Mutating a minibinder against an Actinomycetota DNA topoisomerase

An arginine stands out at this site on an ATP-hydrolyzing DNA topoisomerase from Actinomycetota, its long side chain touching both acidic and oily groups of the starting 78-residue minibinder. All structures and binding changes here were computed, and none was measured.

Target sequence, possibly a single domain: MTDDVRRAKDRLLHNLRLQEHVFAGVAAALPRWLEVCGAVAESEDRADAVARVGALLDLDAEQATAVLDLQVRRFSRGERADIDEQLAELRQQIDAVDLGV

Starting binder: SDEQLDAVLDVAQQFLYANREALNLPEMAELVRELLVEAAEIVRRYPNAGLDELRRIARRALGRVARRVRRRVRRRRA

Co-folded model of the target and the binder:
Amino acid sequence: MTDDVRRAKDRLLHNLRLQEHVFAGVAAALPRWLEVCGAVAESEDRADAVARVGALLDLDAEQATAVLDLQVRRFSRGERADIDEQLAELRQQIDAVDLGV
Amino acid sequence: SDEQLDAVLDVAQQFLYANREALNLPEMAELVRELLVEAAEIVRRYPNAGLDELRRIARRALGRVARRVRRRVRRRRA
């Protein structure tokens, strides 16, 4: 494996893990949507909402920001299953990258 | 640059996603290896290309790679 290919592999893996991280945060938030709404309703502004959601769900700011960008329709049982499936697919892609090189 | 490589790898990821149901894990790993070789070559060959141009080049080149791997897998399964 050349240095260029190793760099490309490492970069793809990095990008997939970032995507997995954000999706994991969203997956954690969906079943606790009423708690998330309560935290947001009590906040002073968006920055405060990010901090409150992060504290509630033990998420970092990037994950909490993604949670705040969710549309209400995303909390149905069907949408929850879609997020779980996307997370599983990201994990499979990560496994394939690790195995492939 | 990292931005150039990311632009090409975004396209590569799209082809991985597109083949997620058709290929098993070893076959996906085969696709990954070939996509990464081509992605590195694209960035090396076009060091001054803008990101949109790189995405267009990547769609064509990585698409050819994905089709080649799919054909090889089909023949192997036959």

That arginine was target R11. The binder's first helix ran across it toward target E89, while its second helix met both ends of the target chain, around V5 and A96. Each round mutated the incumbent, the best binder so far.

Round 1. Y17->R/V32->A changed a tyrosine that grazed target E89 and Q93, and a valine resting on target A96 and V97. Versus the starting design, the variant was predicted to bind better, and it became the incumbent. R17 formed a salt bridge with target E89, while A32 kept only the V97 contact. Charge pairing or a roomier fit could have helped, but the two were not separated.

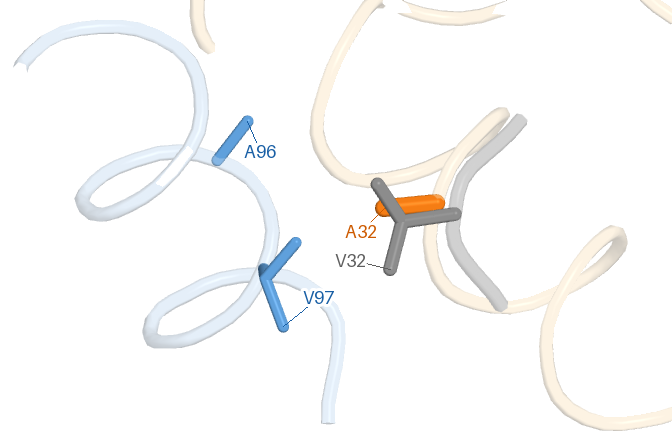
V32->A near target A96 and V97, with the old side chain gray, the new one orange and target residues blue. Dashes in these pictures mark polar contacts in a single prediction; only those that persist from model to model count as bonds in the text.

Round 2. The binder was altered by A32->Q/V37->G, at residues touching target V97 and V5, respectively. Its predicted grip was loosened greatly. Q32 still met V97, but G37 scarcely reached V5, and contacts with target A8, E89 and D95 were lost elsewhere. Glycine removes a nonpolar side chain and tends to destabilize helices, while glutamine may have crowded the interface.

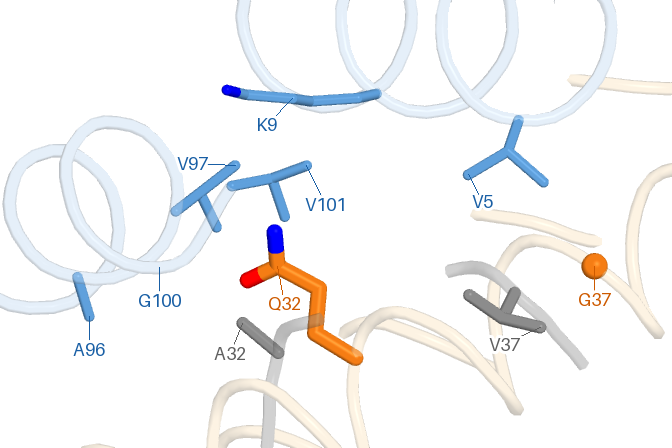
A32->Q/V37->G, with target residues including V5, A96 and V97.

Round 3. D2->E/L16->Y/R33->I replaced the partner of target R7 and R11, a leucine skimming target L12 and V97, and an arginine against target G100. The incumbent was predicted to remain by far the better binder. The variant could not be placed reliably, so the cause stayed unclear, though tyrosine may have been too bulky at 16.

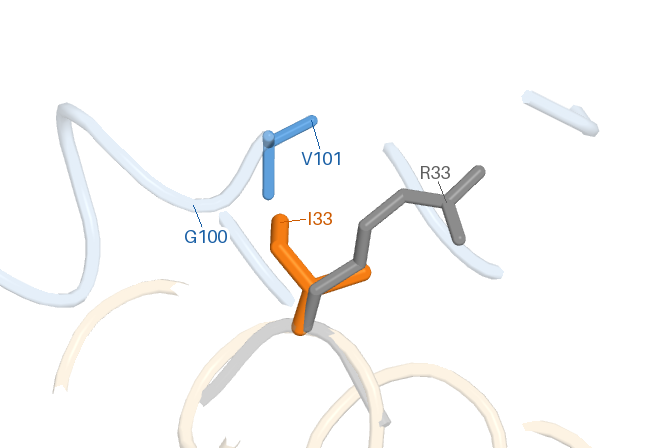
R33->I near target G100 and V101, with the variant laid onto the earlier design's pose.

Round 4. In L9->F/L16->Q/R20->L, the old L9 lay against target R11 and L12, L16 skimmed target L12 and V97, and R20 paired with target E89. Versus the incumbent, predicted binding was far worse, with no trustworthy placement. Leucine cannot form a salt bridge and phenylalanine needs extra room, so either might have contributed.

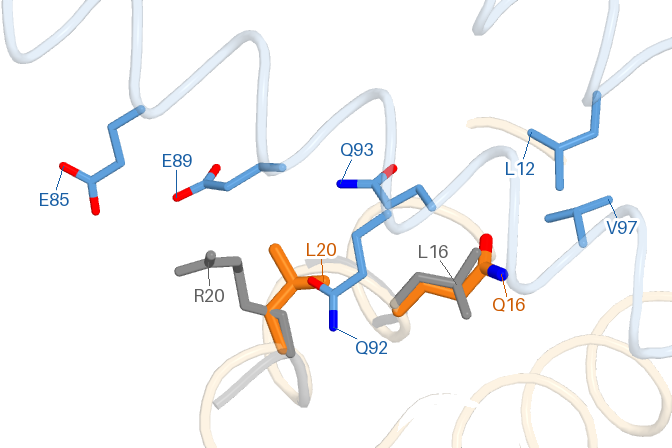
R20->L/L16->Q overlaid on the earlier pose, with target residues including L12, E89 and V97.

Round 5. The binder received L5->P/A32->Y, where L5 had nestled against target R7, A8 and R11 and A32 against target V97. Its modelled hold was much weakened, and its position became uncertain. Proline interrupts a helix's backbone hydrogen bonding, and tyrosine may not have fitted where alanine sat.

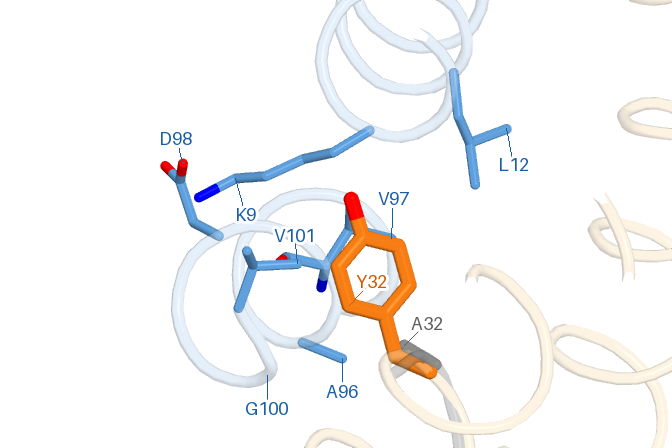
A32->Y overlaid on the earlier pose, with target residues including L12, A96 and V97.

Round 6. L16->N/R20->Q/A32->R revisited the light contact with target L12 and V97, the bridge to target E89 and the alanine on target V97. The incumbent came out as the better binder in the prediction. N16 and Q20 made no lasting contact, and R32 only brushed target A96, V97 and V101. Binder Q13 also shifted from target L16 and Q19 to L12. The missing salt bridge was one plausible cost among several.

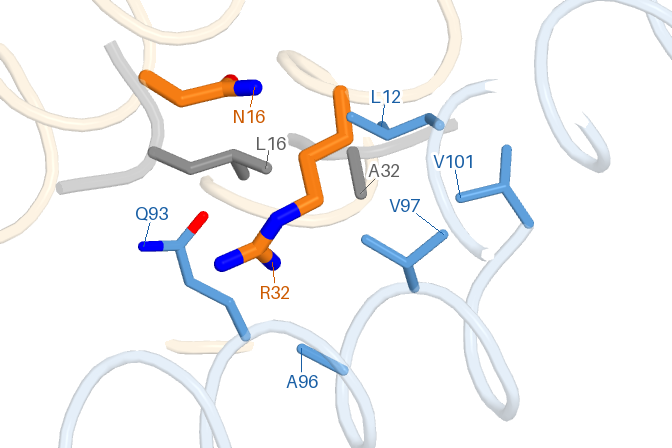
A32->R/L16->N, with target residues including L12, A96 and V97.

Round 7. L5->Q/L23->Q/M28->W changed the leucine on target R7, A8 and R11, a loop residue without steady contact, and a methionine grazing target A96. Versus the incumbent, it was predicted to bind worse. W28 spread over target Q92, Q93 and A96, and Q23 stayed uninvolved. However, Q5 kept only R11, and binder D2 lost its bridge to target R7. The losses around position 5 probably outweighed the tryptophan's added surface.

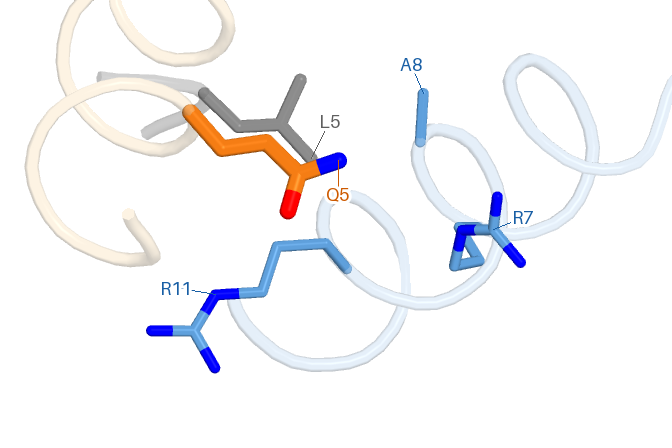
L5->Q beside target R7, A8 and R11.

Round 8. The binder was altered by F15->Q/R33->S/L36->I. F15 had no steady partner, R33 leaned on target G100, and L36 sat against target A8, K9 and L12. The predicted grip tightened, making this the incumbent. S33 touched target V101 and hydrogen-bonded to its backbone, I36 retained the leucine's partners, and Q15 remained free. A short hydroxyl side chain seemed suited to the target's tail, though serine was not tested alone.

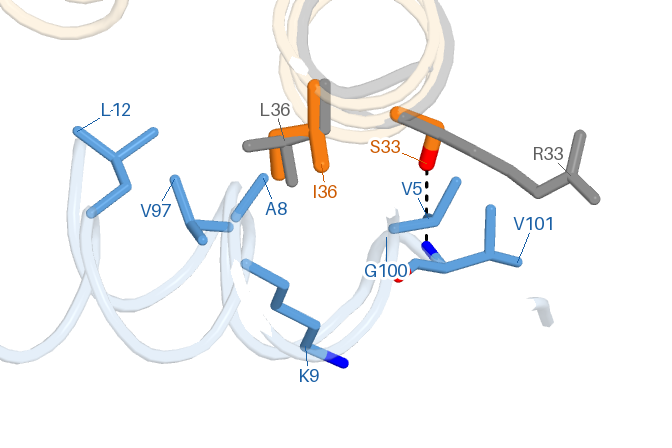
L36->I/R33->S, with target residues including A8, K9, L12 and V101.

Round 9. S1->E/L9->W/S33->W replaced a serine barely reaching target R7, the leucine on target R11 and L12, and the serine bonded to target V101. The incumbent was expected to outbind this variant by a wide margin. No dependable pose emerged, possibly because tryptophan was too large for either close contact.

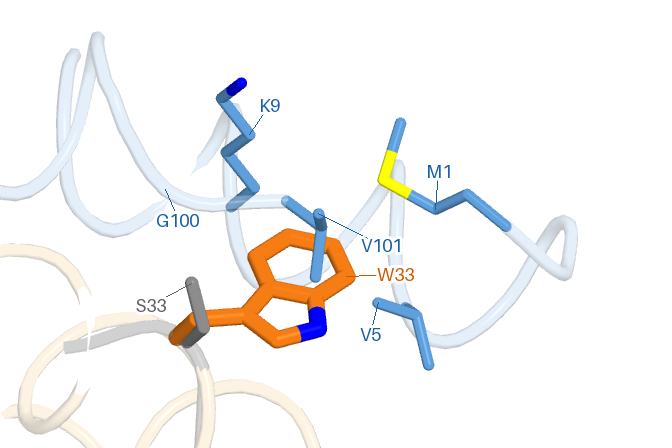
S33->W overlaid on the earlier pose, with target residues including G100 and V101.

Round 10. Q13->E/R17->H changed a glutamine that touched target L16 and hydrogen-bonded to target Q19 and Q93, plus an arginine paired with target E89. Predicted binding was about equal to the incumbent's, and the mutations were not kept. E13 held L16 and Q19, exchanging the Q93 bond for contact with target L12, while H17 hydrogen-bonded to E89. Similar polar contacts apparently sufficed.

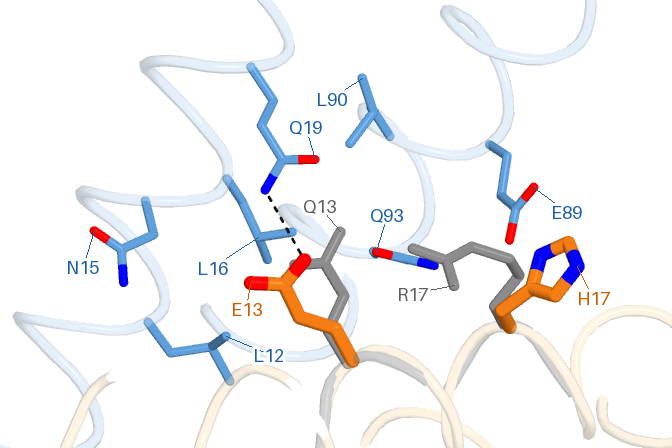
Q13->E/R17->H, with target residues including L16, Q19, E89 and Q93.

Round 11. The binder took Q15->H/Y46->H/A58->G, in its first helix, a loop and its third helix, all without steady target contact. Its computed grip stayed about as it was, so the incumbent stood. The replacements found no partners either, which probably explained the indifference.

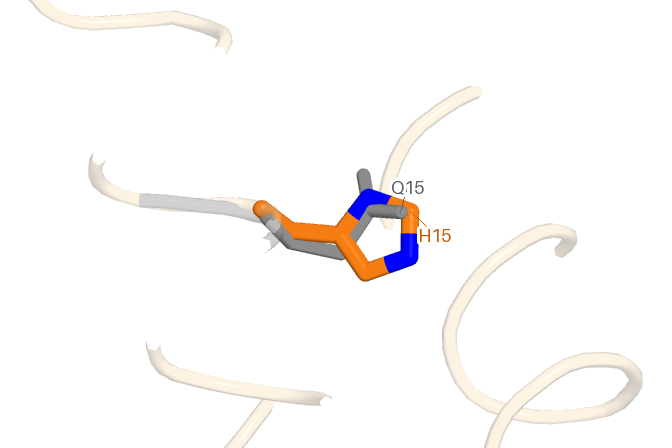
Q15->H, with no target residue close enough to be drawn.

Round 12. D10->G/E21->R/R44->K changed two acidic residues lacking steady contacts and an arginine grazing target D4. The incumbent was outperformed in predicted binding, and this variant replaced it. R21 gained a salt bridge to target E85, G10 made no contact, and K44 still grazed D4. Binder R17 lay less closely against target E89 but kept its bridge. Reversing a charge near the target's glutamates was the likeliest benefit, though it was not isolated.

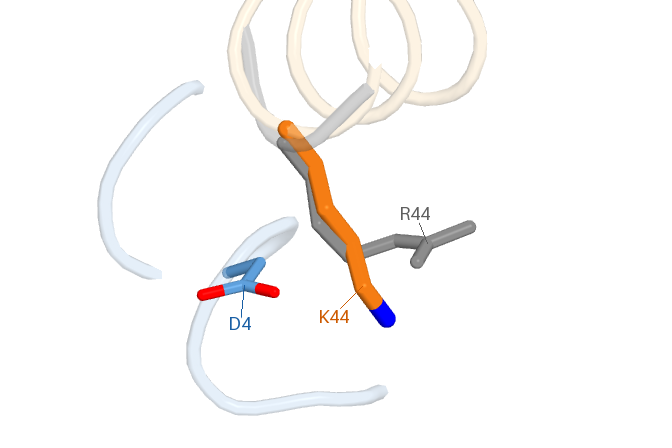
R44->K near target D4.

Round 13. In L5->I/M28->V/S33->L, the old residues respectively covered target R7, A8 and R11, grazed target A96, and bonded to target V101. Versus the incumbent, predicted binding was worse. I5 touched only A8, V28 met A96, and L33 rested on target G100 without a hydrogen bond. Binder D2 lost its bridge to target R7. Isoleucine's shape seemed a poor substitute at 5, but losing the serine could also have mattered.

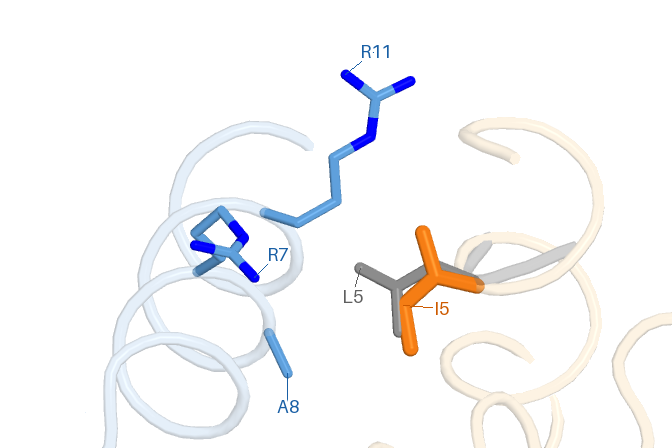
L5->I beside target R7, A8 and R11.

Round 14. The binder was altered by R17->F/L25->F/A29->L. R17 had paired with target E89, L25 had covered target D95, A96 and L99, and A29 had touched the last two. The modelled grip was essentially unchanged, and nothing was carried forward. F17 only brushed target E89 and Q93, F25 kept the leucine's partners, and L29 met target L99 and G100. Binder R21 picked up a bridge to E89, perhaps compensating for R17, while binder L9 and A32 gained contact with target A8 and A96.

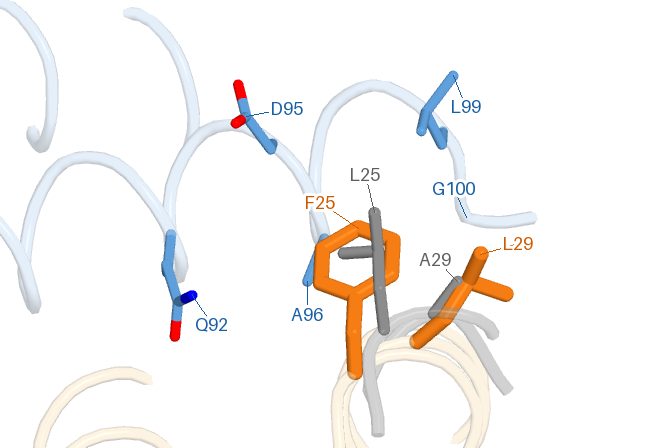
L25->F/A29->L, with target residues including D95, A96, L99 and G100.

Round 15. L9->M/L25->F replaced the leucine on target R11 and L12 and the one on target D95, A96 and L99. The incumbent remained the better predicted binder. F25 again kept its partners, whereas M9 traded R11 for target A8. Added contacts from binder D2, D6 and S33 did not rescue the variant. Since F25 had been tolerated in round 14, albeit in different company, methionine was the likelier liability.

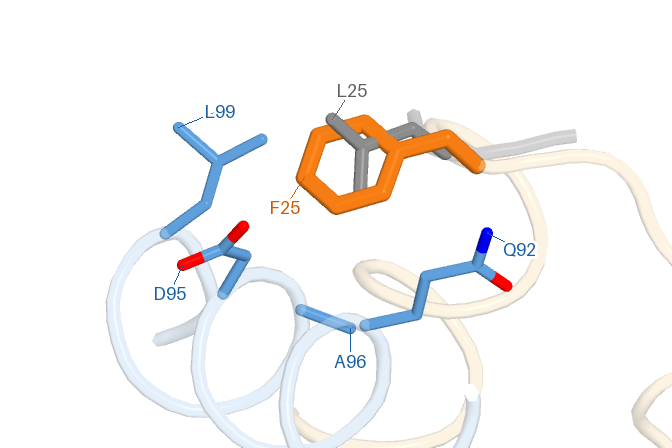
L25->F beside target Q92, D95, A96 and L99.

Round 16. R20->L/A32->I/S33->N changed the residues bridging to target E89, touching target V97 and bonding to target V101. Versus the incumbent, it was computed to bind worse. L20 lay against target E89 and Q93 with no charge to offer, I32 added target L12, and N33 preserved the backbone bond. Extra nonpolar contact apparently could not offset the lost salt bridge or possible crowding at 32 and 33.

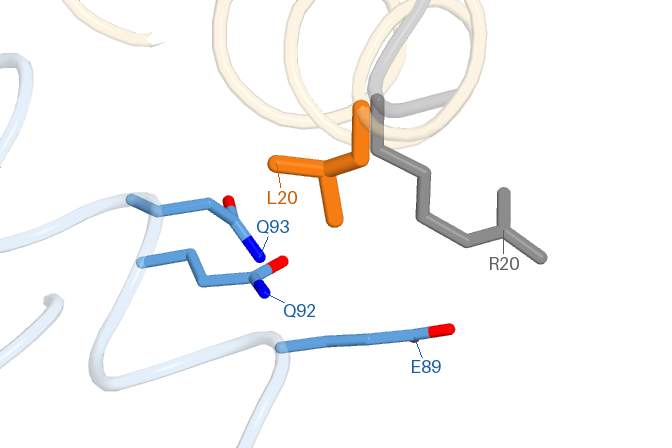
R20->L beside target E89, Q92 and Q93.

Round 17. The binder received S1->W/S33->I/A40->L, where S1 had grazed target R7, S33 had bonded to target V101, and A40 had sat on target D4 and V5. Its predicted hold loosened. W1 skimmed target R11, I33 touched the tail without hydrogen bonding, and L40 additionally reached target A8. Binder L5 lost target R7 and R11, and binder V37 lost V5, suggesting that added bulk had nudged the helices away.

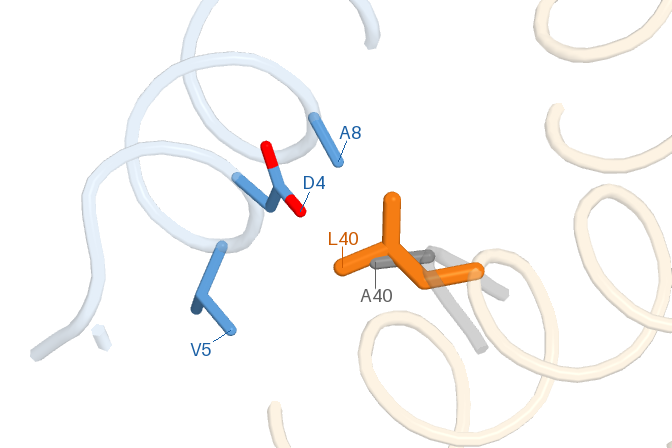
A40->L beside target D4, V5 and A8.

Round 18. A29->S/I36->V changed an alanine on target A96 and L99 and an isoleucine on target A8, K9, L12 and V101. The incumbent was roughly matched in the prediction and stayed in place. S29 hydrogen-bonded to the backbone of target A96 and G100, while V36 kept only A8 and K9. The new bonds may have balanced the reduced packing, or neither mattered much.

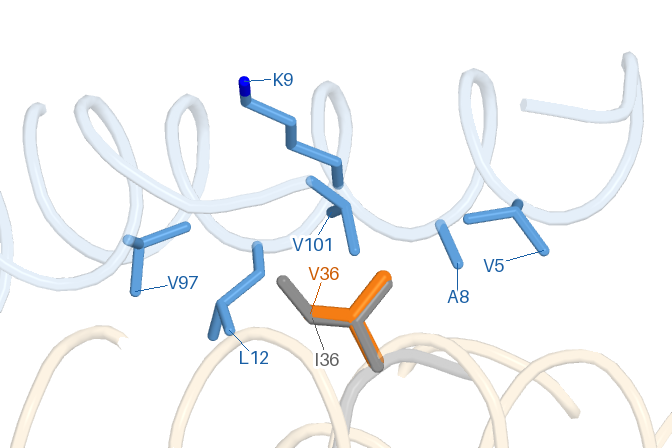
I36->V, with target residues including A8, K9, L12 and V101.

Round 19. L5->Y/R17->F/A29->D replaced the leucine on target R7, A8 and R11, a partner of target E89, and the alanine on target A96 and L99. Versus the incumbent, predicted binding was worse. Y5 lost R11, F17 just brushed target Q93, and D29 touched L99 and bonded to target G100's backbone. Binder R21 again bridged to E89, while binder S33 packed less closely against target V101. With F17 tolerated earlier, suspicion fell on the tyrosine or the charge at 29.

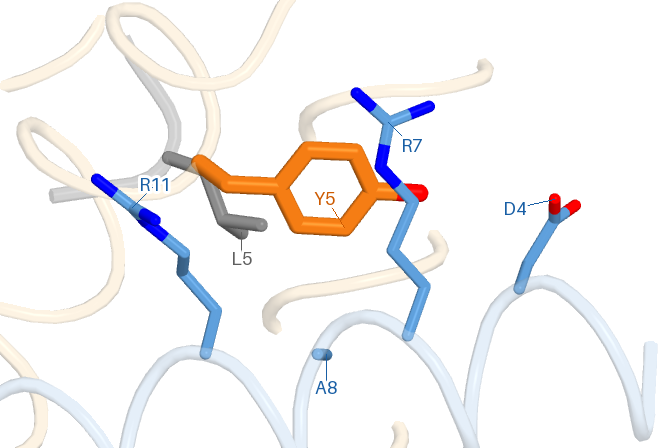
L5->Y beside target D4, R7, A8 and R11.

The overall best was the round 12 design, carrying D10->G/F15->Q/Y17->R/E21->R/V32->A/R33->S/L36->I/R44->K. It was predicted to bind far better than the start, with a confidently modelled interface.

Final binder: SDEQLDAVLGVAQQQLRANRRALNLPEMAELASELIVEAAEIVKRYPNAGLDELRRIARRALGRVARRVRRRVRRRRA

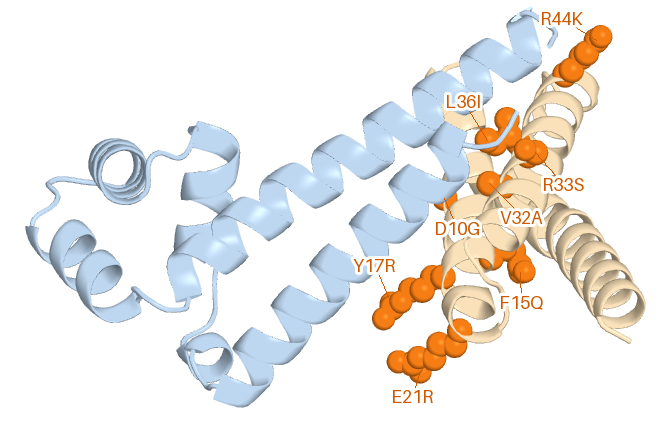
The final complex, with the target pale blue, the binder pale orange and side chains that differ from the start as orange spheres.

The predictions favored a binder that met the target's charges at both ends of its first helix. Binder D2 and D6 paired with target R7 and R11, while arginines at 17, 20 and 21 faced target E89 and E85. Of these arginines, R17 looked replaceable, but every variant lacking R20 fared worse. Between the charged ends, the predictions favored leucine at 5, 9 and 16, with glutamine or glutamate at 13 bonding to target Q19.

On the second helix, they favored a nonpolar side chain at 25, alanine at 32 against target V97, serine at 33 for target V101's backbone, and compact nonpolar residues at 36, 37 and 40 against the target's first helix. Position 29 accepted some variety. Changes to avoid were substitutions at 5, 9 or 16, enlargement at 32, 33 or 40, and glycine at 37, although all were tested alongside other mutations. Added contact surface alone was no guarantee of better predicted binding.